# A nanobody against a plant ACB domain protein

The starting design is a 113-residue nanobody set against a largely helical surface of an ACB domain-containing protein from flowering plants (Mesangiospermae).

Target sequence: MGLKEEFEEHAEKAKTLPENTSNENKLILYGLYKQATVGPVNTARPGMFNMKDRAKWDAWKAVEGKSKDEAMSDYITKVKQLLEEAAAN

Starting nanobody: QVQLQESGGGLVQPGGSLRLSCAASGTDLDLDFMGWYRQAPGKERELVASIFGEDRLKYAESVEGRFTISRDNVKNTLYLQMNSLKPEDTAMYYCRDDFFFSWGQGTQVTVSS

Co-folded model of the target and the binder:
């Protein structure tokens, strides 16, 4: 299985995470997903009126130094970690 | 917590069509990570159709070929076009942000003569 195929498999699995998964972890996955599929941030930081949009953008900005392949690998690792933690509880 | 609002439900005859809409009540709607779900009385909530990523569409087998999920990025609105409706499609329909797990309040679809 190639990296992109494994990434896509784990993107599907992430939909099954518990709904109480922390917002911090959801934002980490969001940032890595955007870096993996789009690359570095390509929009201006949202204004203060849109604090949720700013949190998403900041999560994406935080990983802008990663290559797309690194972001895919890190995304896969994070999804596996969260799924394992959910199964243990 | 709930930031999504569905509309477009109603009573329709078998074979009829409806188009559901979902919009944020605020400003935070990422249309590339959305899904439509439904719950009939006495049944569990089930996926109907989803977008996850730019071009990844999925449909439940029971609605494939009859329902179409789409989005309008200008209006920041998610749609579900429902054609050839059957009594079995009767349910409360919900949109969901599949990345942050936020749900709408639902819109009722009733298919009966």
């Amino acid at each position: 299985m190639g990296l992109k195929e494994e990434f896509e498999e784990h993107a599907e699995k992430a939909k099954t995470l518990p709904e109480n998964t922390s917002n911090e972890n959801k934002l980490i996955l969001y940032g890595l997903y955007k870096q993996a599929t789009v690359g570095p941030v390509n929009t201006a930081r949202p204004g203060m009126f849109n604090m949720k949009d700013r949190a998403k953008w900041d999560a994406w900005k935080a990983v802008e130094g990663k290559s797309k392949d690194e972001a895919m690998s890190d995304y896969i690792t994070k999804v596996k970690q969260l799924l394992e933690e959910a199964a243990a509880n | 917590q709930v930031q999504l609002q569905e509309s477009g439900g109603g009573l329709v005859q078998p074979g009829g069509s409806l188009r559901l809409s979902c919009a944020a009540s605020g400003t935070d709607l990422d249309l590339d990570f959305m899904g439509w779900y439904r719950q009939a009385p006495g049944k569990e909530r089930e996926l109907v159709a989803s977008i996850f990523g730019e071009d990844r569409l999925k449909y439940a087998e029971s609605v494939e070929g009859r329902f179409t999920i789409s989005r309008d990025n200008v209006k920041n609105t998610l749609y579900l076009q429902m054609n050839s409706l059957k009594p079995e499609d009767t349910a409360m329909y919900y949109c969901r942000d599949d990345f942050f797990f936020s749900w709408g309040q639902g819109t009722q679809v009733t298919v009966s003569s």

Residues are numbered sequentially along each chain, not by an antibody scheme. All structures and outcomes here come from computational predictions assessed at the interface, and none is measured.

The binder's CDR3 presents three phenylalanines: Phe99 lies against the target's Leu29, Tyr30 and Tyr33, Phe100 against Lys26, Leu27, Tyr30 and Lys56, and Phe101 against the Leu17 to Glu19 loop and Lys26. The binder's Phe33 and Phe52 rest on the target's Tyr33 and Lys15, respectively, while its Arg56, Lys58 and Arg96 pair with the target's Glu8, Glu12 and Glu19.

Each design is compared with the reference, the best design so far, which begins as this nanobody. Changes always refer to binder residues.

## The CDR3 phenylalanines and their surroundings

If F101P goes into the binder, is the complex more or less stable?

Much less stable, the prediction says. The binder's Phe101 covers the target's Leu17, Pro18, Glu19 and Lys26, but with proline no reliable pose emerges. Proline has little reach and constrains the backbone, so it may both uncover this patch and distort CDR3.

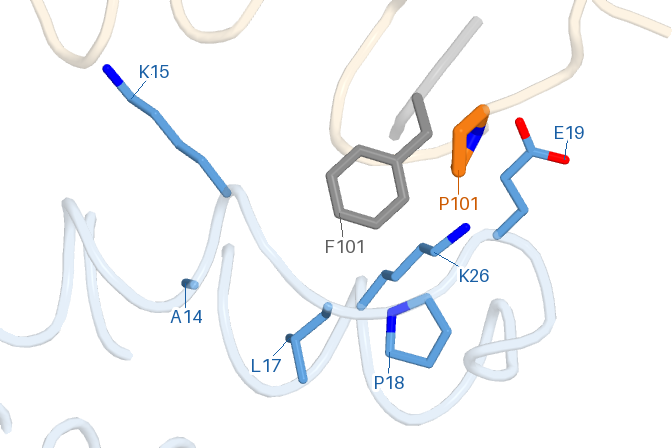
F101P beside the target's Leu17, Pro18, Glu19 and Lys26, with the old side chain gray, the new one orange and target residues blue. The close-ups each come from a single predicted structure, whose polar contacts are dashed; the text goes by what most predictions agree on, which may be fewer bonds.

How do D30F and F99D together alter the interaction?

The predicted interaction is greatly diminished. In the reference, Asp30 of CDR1 hydrogen-bonds to the target's Tyr30, and Phe99 sits against that same tyrosine and its neighbours. The new design cannot be placed with confidence. Losing a polar partner or putting a charge against aromatic rings could each be costly, and the pair does not separate them.

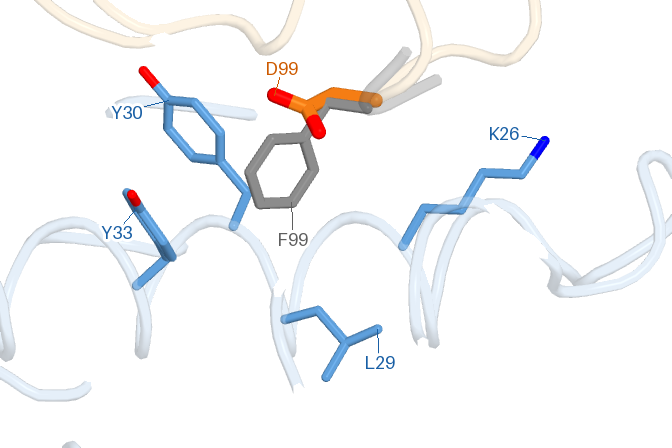
F99D, overlaid on the reference pose, near the target's Leu29, Tyr30 and Tyr33.

Which binds more strongly, the reference or a design with T27S and K58R?

The reference is predicted to. Its Thr27 in CDR1 only grazes the target's Asn50 and Asp53, while its Lys58 in CDR2 forms a salt bridge with the target's Glu12. Both changes are conservative, yet the pose becomes uncertain, and the contacts do not say why.

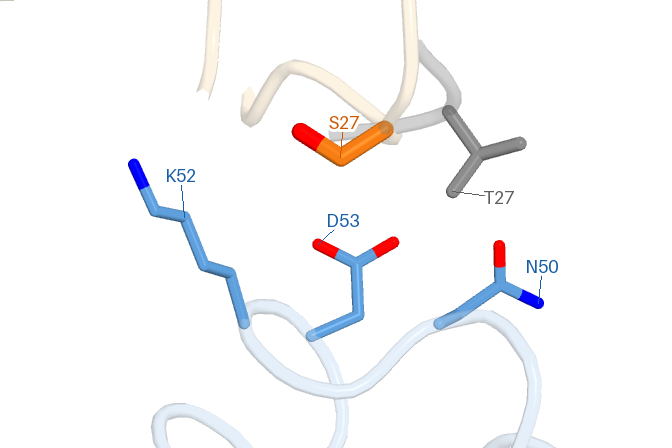
T27S beside the target's Asn50, Lys52 and Asp53.

Is F101L likely to make the binder stickier?

Yes, likely stickier, and this design becomes the reference. Leucine keeps the phenylalanine's contacts with the target's Leu17, Glu19 and Lys26 and trades Pro18 for Lys15. The binder's Phe33 also reaches the target's Tyr30, although salt bridges to the target's Glu8 and Glu19 are lost. A flexible, branched side chain may fit between the loop and the lysine stems better than a flat ring.

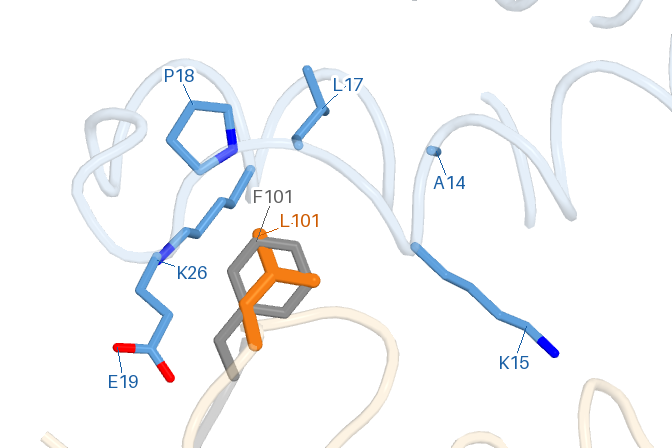
F101L among the target's Lys15, Leu17, Pro18, Glu19 and Lys26.

With D28R and F99N added, is the complex more or less stable?

It is computed to be far less stable. The binder's Asp28 sits near a like charge, the target's Asp53, so arginine looks reasonable there, while asparagine at 99 removes a ring from the target's Tyr30 and Tyr33. No dependable pose results, so neither change can be singled out.

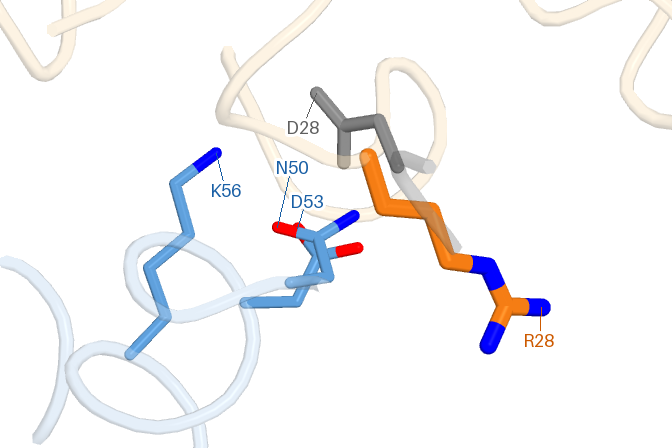
D28R, superimposed on the reference pose, near the target's Asn50, Asp53 and Lys56.

## Around the target's Glu8, Glu12 and Lys15

What does D98E do to the interaction?

It diminishes it in the model. Asp98 in CDR3 lies against the target's Lys15. The longer glutamate keeps that contact and adds a salt bridge, and the binder's Lys58 settles against the target's Glu12. These gains do not explain the outcome, which shows that an extra charge pair need not improve a design.

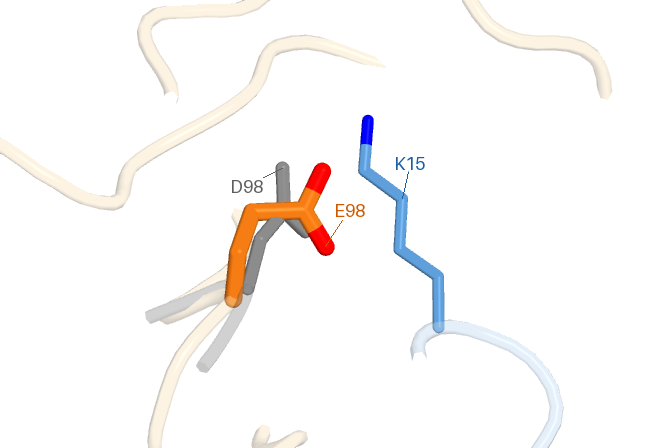
D98E next to the target's Lys15.

Set against the reference, does a design with G26S and R56H bind more strongly?

No, the reference has the stronger predicted binding. Position 26 in CDR1 makes no lasting contact as either glycine or serine. Arg56 in CDR2, here paired with the target's Glu12, gives way to a histidine that simply rests on the target's Glu8, while the binder's Phe52 picks up the target's Ala11. Losing a positive charge beside these glutamates is a plausible cause, though it is not isolated.

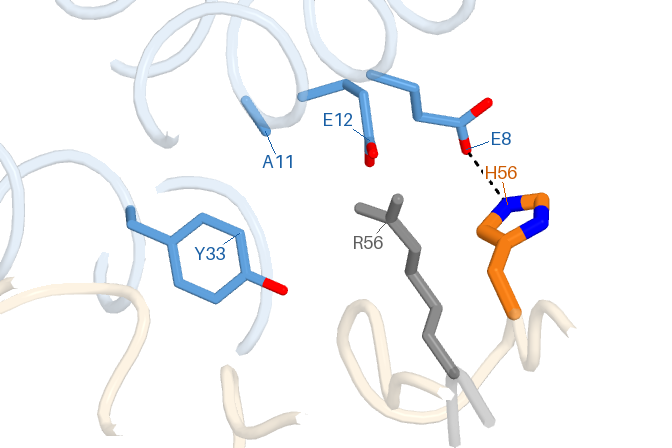
R56H near the target's Glu8, Ala11, Glu12 and Tyr33.

Are F52L and F99N likely to make the binder stickier?

Yes, it is expected to be much stickier, and both changes enter the reference. In CDR2, Phe52 lies on the target's Lys15 and Tyr33, whereas leucine meets Glu8 and Ala11. Asn99 keeps only the target's Tyr30 from the phenylalanine's three partners.

CDR1 meanwhile engages more closely: the binder's Asp28 and Asp32 gain backbone hydrogen bonds with the target's Lys56 and Tyr33, and its Asp30 leans on the target's Tyr30. The binder's Phe33 leaves that tyrosine, and its Arg56 loses the bridge to the target's Glu12. Two smaller side chains may let the nanobody seat differently. F99N fared badly alongside D28R, so its effect may depend on its company.

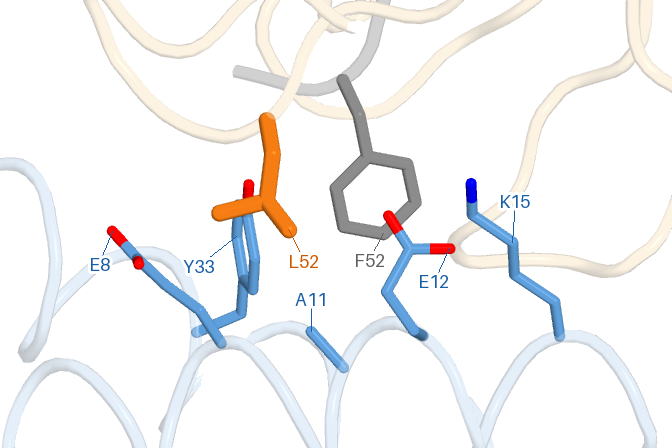
F52L beside the target's Glu8, Ala11, Lys15 and Tyr33.

If L52K and F100V go in, does the complex gain or lose stability?

It loses a great deal of predicted stability, and no pose is convincing. Lysine brings a charge to where the binder's Leu52 touches the target's Glu8 and Ala11. Valine is probably too short to span the target's Lys26, Leu27, Tyr30 and Lys56 as Phe100 does. Either change could be responsible.

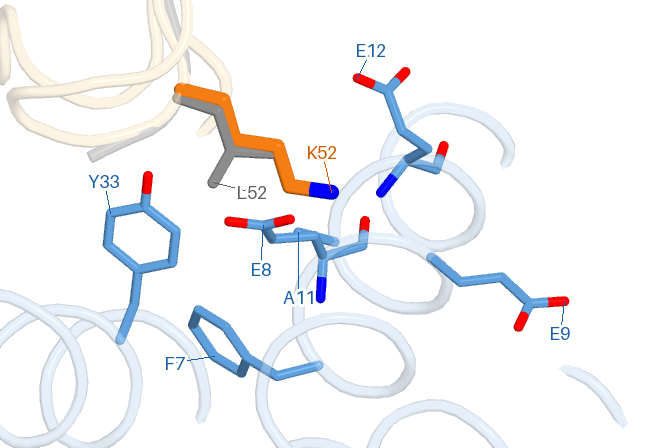
L52K, placed on the reference pose, near the target's Glu8, Ala11 and Glu12.

## The nonpolar contacts of CDR1 and CDR3

How do F33L and L101I affect the interaction?

The modelled interaction is sharply diminished. Phe33 in CDR1 spans the target's Ala11, Lys15 and Tyr33, and Leu101 occupies the patch by the target's loop. Both replacements stay hydrophobic, but one removes a ring and the other moves the branch point nearer the backbone. With no trustworthy pose, a poorer fit is only an inference.

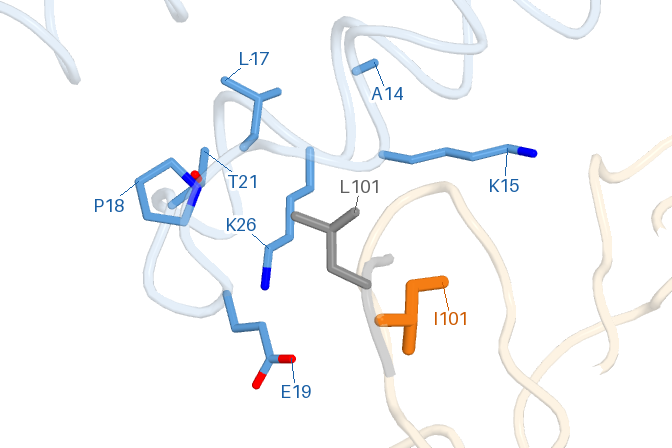
L101I, overlaid on the reference pose, among the target's Lys15, Leu17, Glu19 and Lys26.

Which ranks as the stronger binder, the reference or a design with T27R and F100Y?

The reference, by a wide predicted margin. The binder's Thr27 now hydrogen-bonds to the target's Asp53, and arginine is much bulkier. Tyrosine adds a hydroxyl to the binder's Phe100 ring, which may have little spare room between the target's Leu27 and Tyr30. The design finds no firm placement, leaving the cause open.

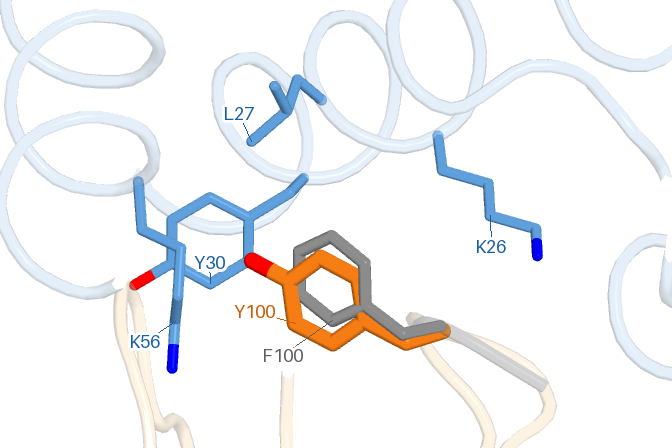
F100Y, shown on the reference pose, beside the target's Lys26, Leu27, Tyr30 and Lys56.

Should D30P and F100L make the binder stickier?

No, it is likely far less sticky. The binder's Asp30 hydrogen-bonds to the target's Tyr30 and forms salt bridges with Lys34 and Lys56, while proline keeps no steady contact. Leu100 retains the backbone hydrogen bond to the target's Lys26 but none of the ring's packing. The binder's Leu29 and Asp32 find new contacts, but its Gln1 and Asp28 lose backbone hydrogen bonds. Weakening two anchors at once probably outweighs the gains.

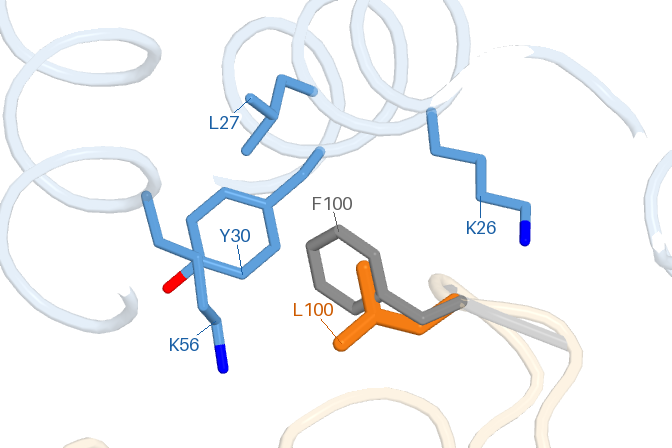
F100L near the target's Lys26, Leu27, Tyr30 and Lys56.

## Where CDR1 and CDR2 meet the helices

With S50Y and R56Y in CDR2, is the complex more or less stable?

The prediction is far less stable. The binder's small Ser50 just brushes the target's Glu12 and Lys15, and its Arg56 pairs with the target's Glu8. Two tyrosines add bulk and remove a complementary charge, which may be why the pose is unresolved.

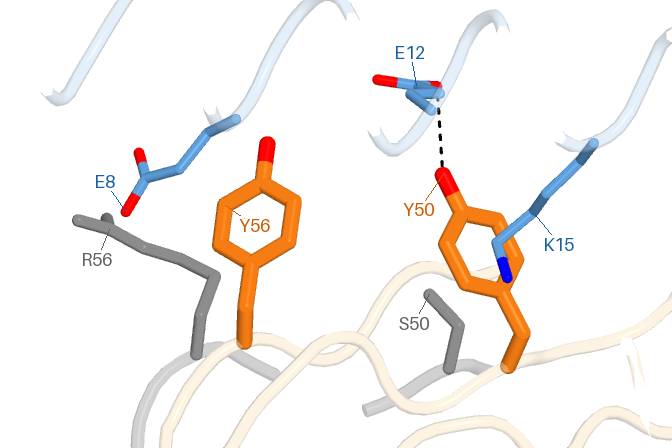
S50Y and R56Y facing the target's Glu8, Glu12 and Lys15.

How does F33L alone alter the interaction?

It greatly diminishes the computed interaction. Leucine holds on to the target's Lys15 but loses Ala11 and Tyr33. The binder's Asp30 also lets go of the target's Tyr30 and Lys56, although its Asp32 picks up that lysine. The ring therefore seems to support neighbouring CDR1 contacts as well as its own. This change could by itself account for the earlier result with L101I.

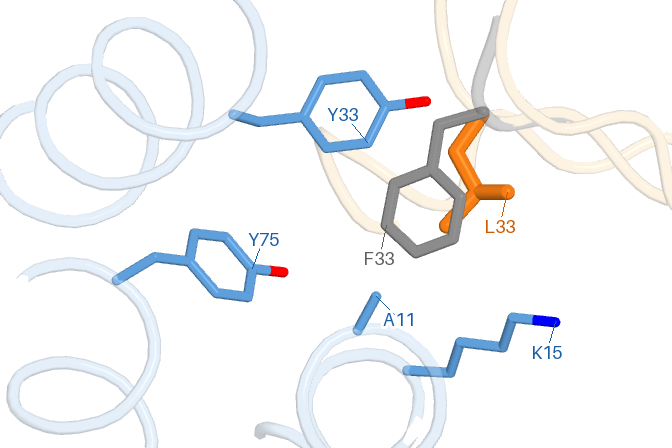
F33L beside the target's Ala11, Lys15 and Tyr33.

Between the reference and a design with D28I and N99F, which binds more strongly?

The reference appears far stronger in the prediction. The restored Phe99 touches the target's Tyr33 as well as Tyr30, but Ile28 loses the aspartate's backbone hydrogen bonds with the target's Asp53 and Lys56. The binder's Asp30, Asp32 and Leu52 each shed a contact too, while its Arg56 gains one. CDR1 seems to loosen, through either change or both.

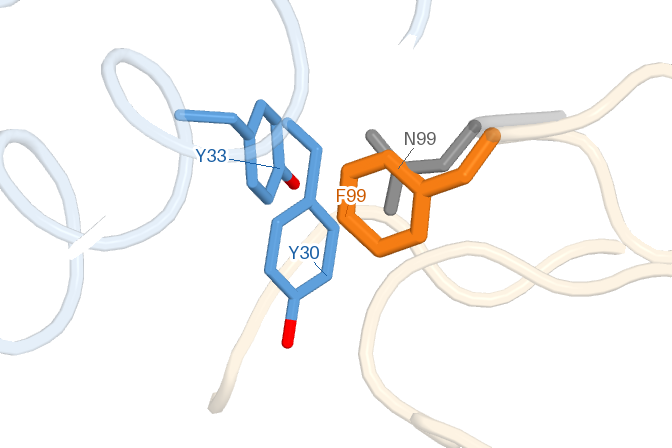
N99F against the target's Tyr30 and Tyr33.

Are D28R and R56K likely to make the binder stickier?

Yes, it is predicted to be stickier, and both changes are kept. The binder's Arg28 preserves the backbone hydrogen bonds with the target's Asp53 and Lys56 and lies against Asp53, ending the close approach of two negative charges. The binder's new Lys56 keeps the salt bridge to the target's Glu8 and adds packing there. Either may help. D28R and F99N fared badly together earlier but now coexist, which suggests that the CDR2 background matters.

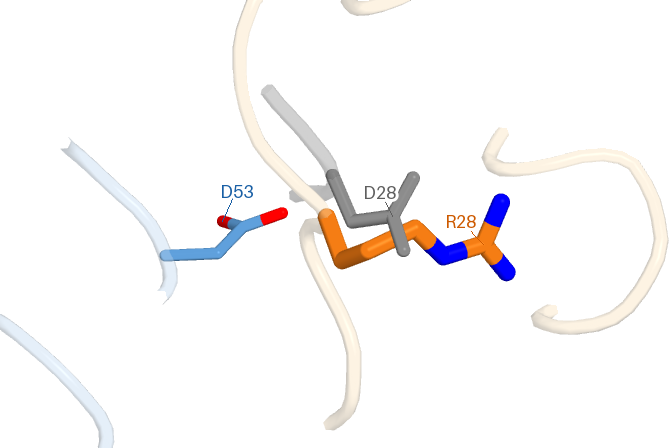
D28R next to the target's Asp53.

## The whole interface

The best design carries D28R, F52L, R56K, F99N and F101L. It has a confidently modelled interface and is predicted to bind far better than the start.

Final nanobody: QVQLQESGGGLVQPGGSLRLSCAASGTRLDLDFMGWYRQAPGKERELVASILGEDKLKYAESVEGRFTISRDNVKNTLYLQMNSLKPEDTAMYYCRDDNFLSWGQGTQVTVSS

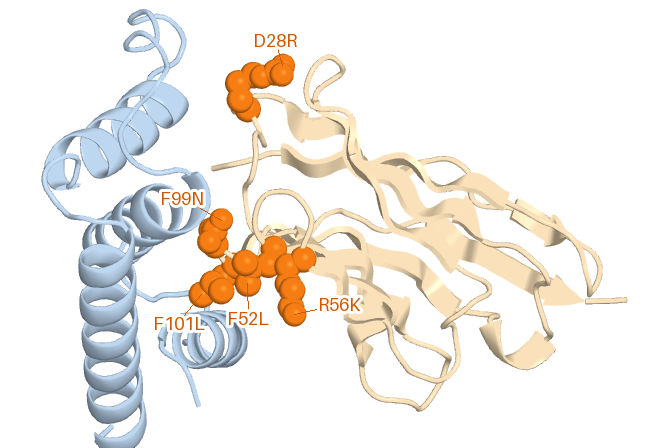
The final complex, with the target pale blue, the binder pale orange and side chains that differ from the start as orange spheres.

The predictions favor a binder with two aromatic anchors: Phe33 across the target's Ala11, Lys15 and Tyr33, and Phe100 among the target's Lys26, Leu27, Tyr30 and Lys56. The evidence is firmer for Phe33, since Phe100 is only ever replaced alongside another change. Around these rings, smaller side chains do well in the binder: leucine at 101 by the target's loop, and leucine at 52 together with asparagine at 99.

At the edges, the models favor positive binder residues at 56, 58 and 96, facing the target's Glu8, Glu12 and Glu19. They also favor a CDR1 that hydrogen-bonds to the target's Tyr30, Tyr33, Asp53 and Lys56, with threonine at 27, arginine at 28 and aspartates at 30 and 32.

The single changes they disfavor are proline at 101, leucine at 33 and glutamate at 98. On the weaker evidence of paired changes, they also argue against replacing the binder's Phe100 or Asp30, adding bulk at 50, or removing the charge at 56.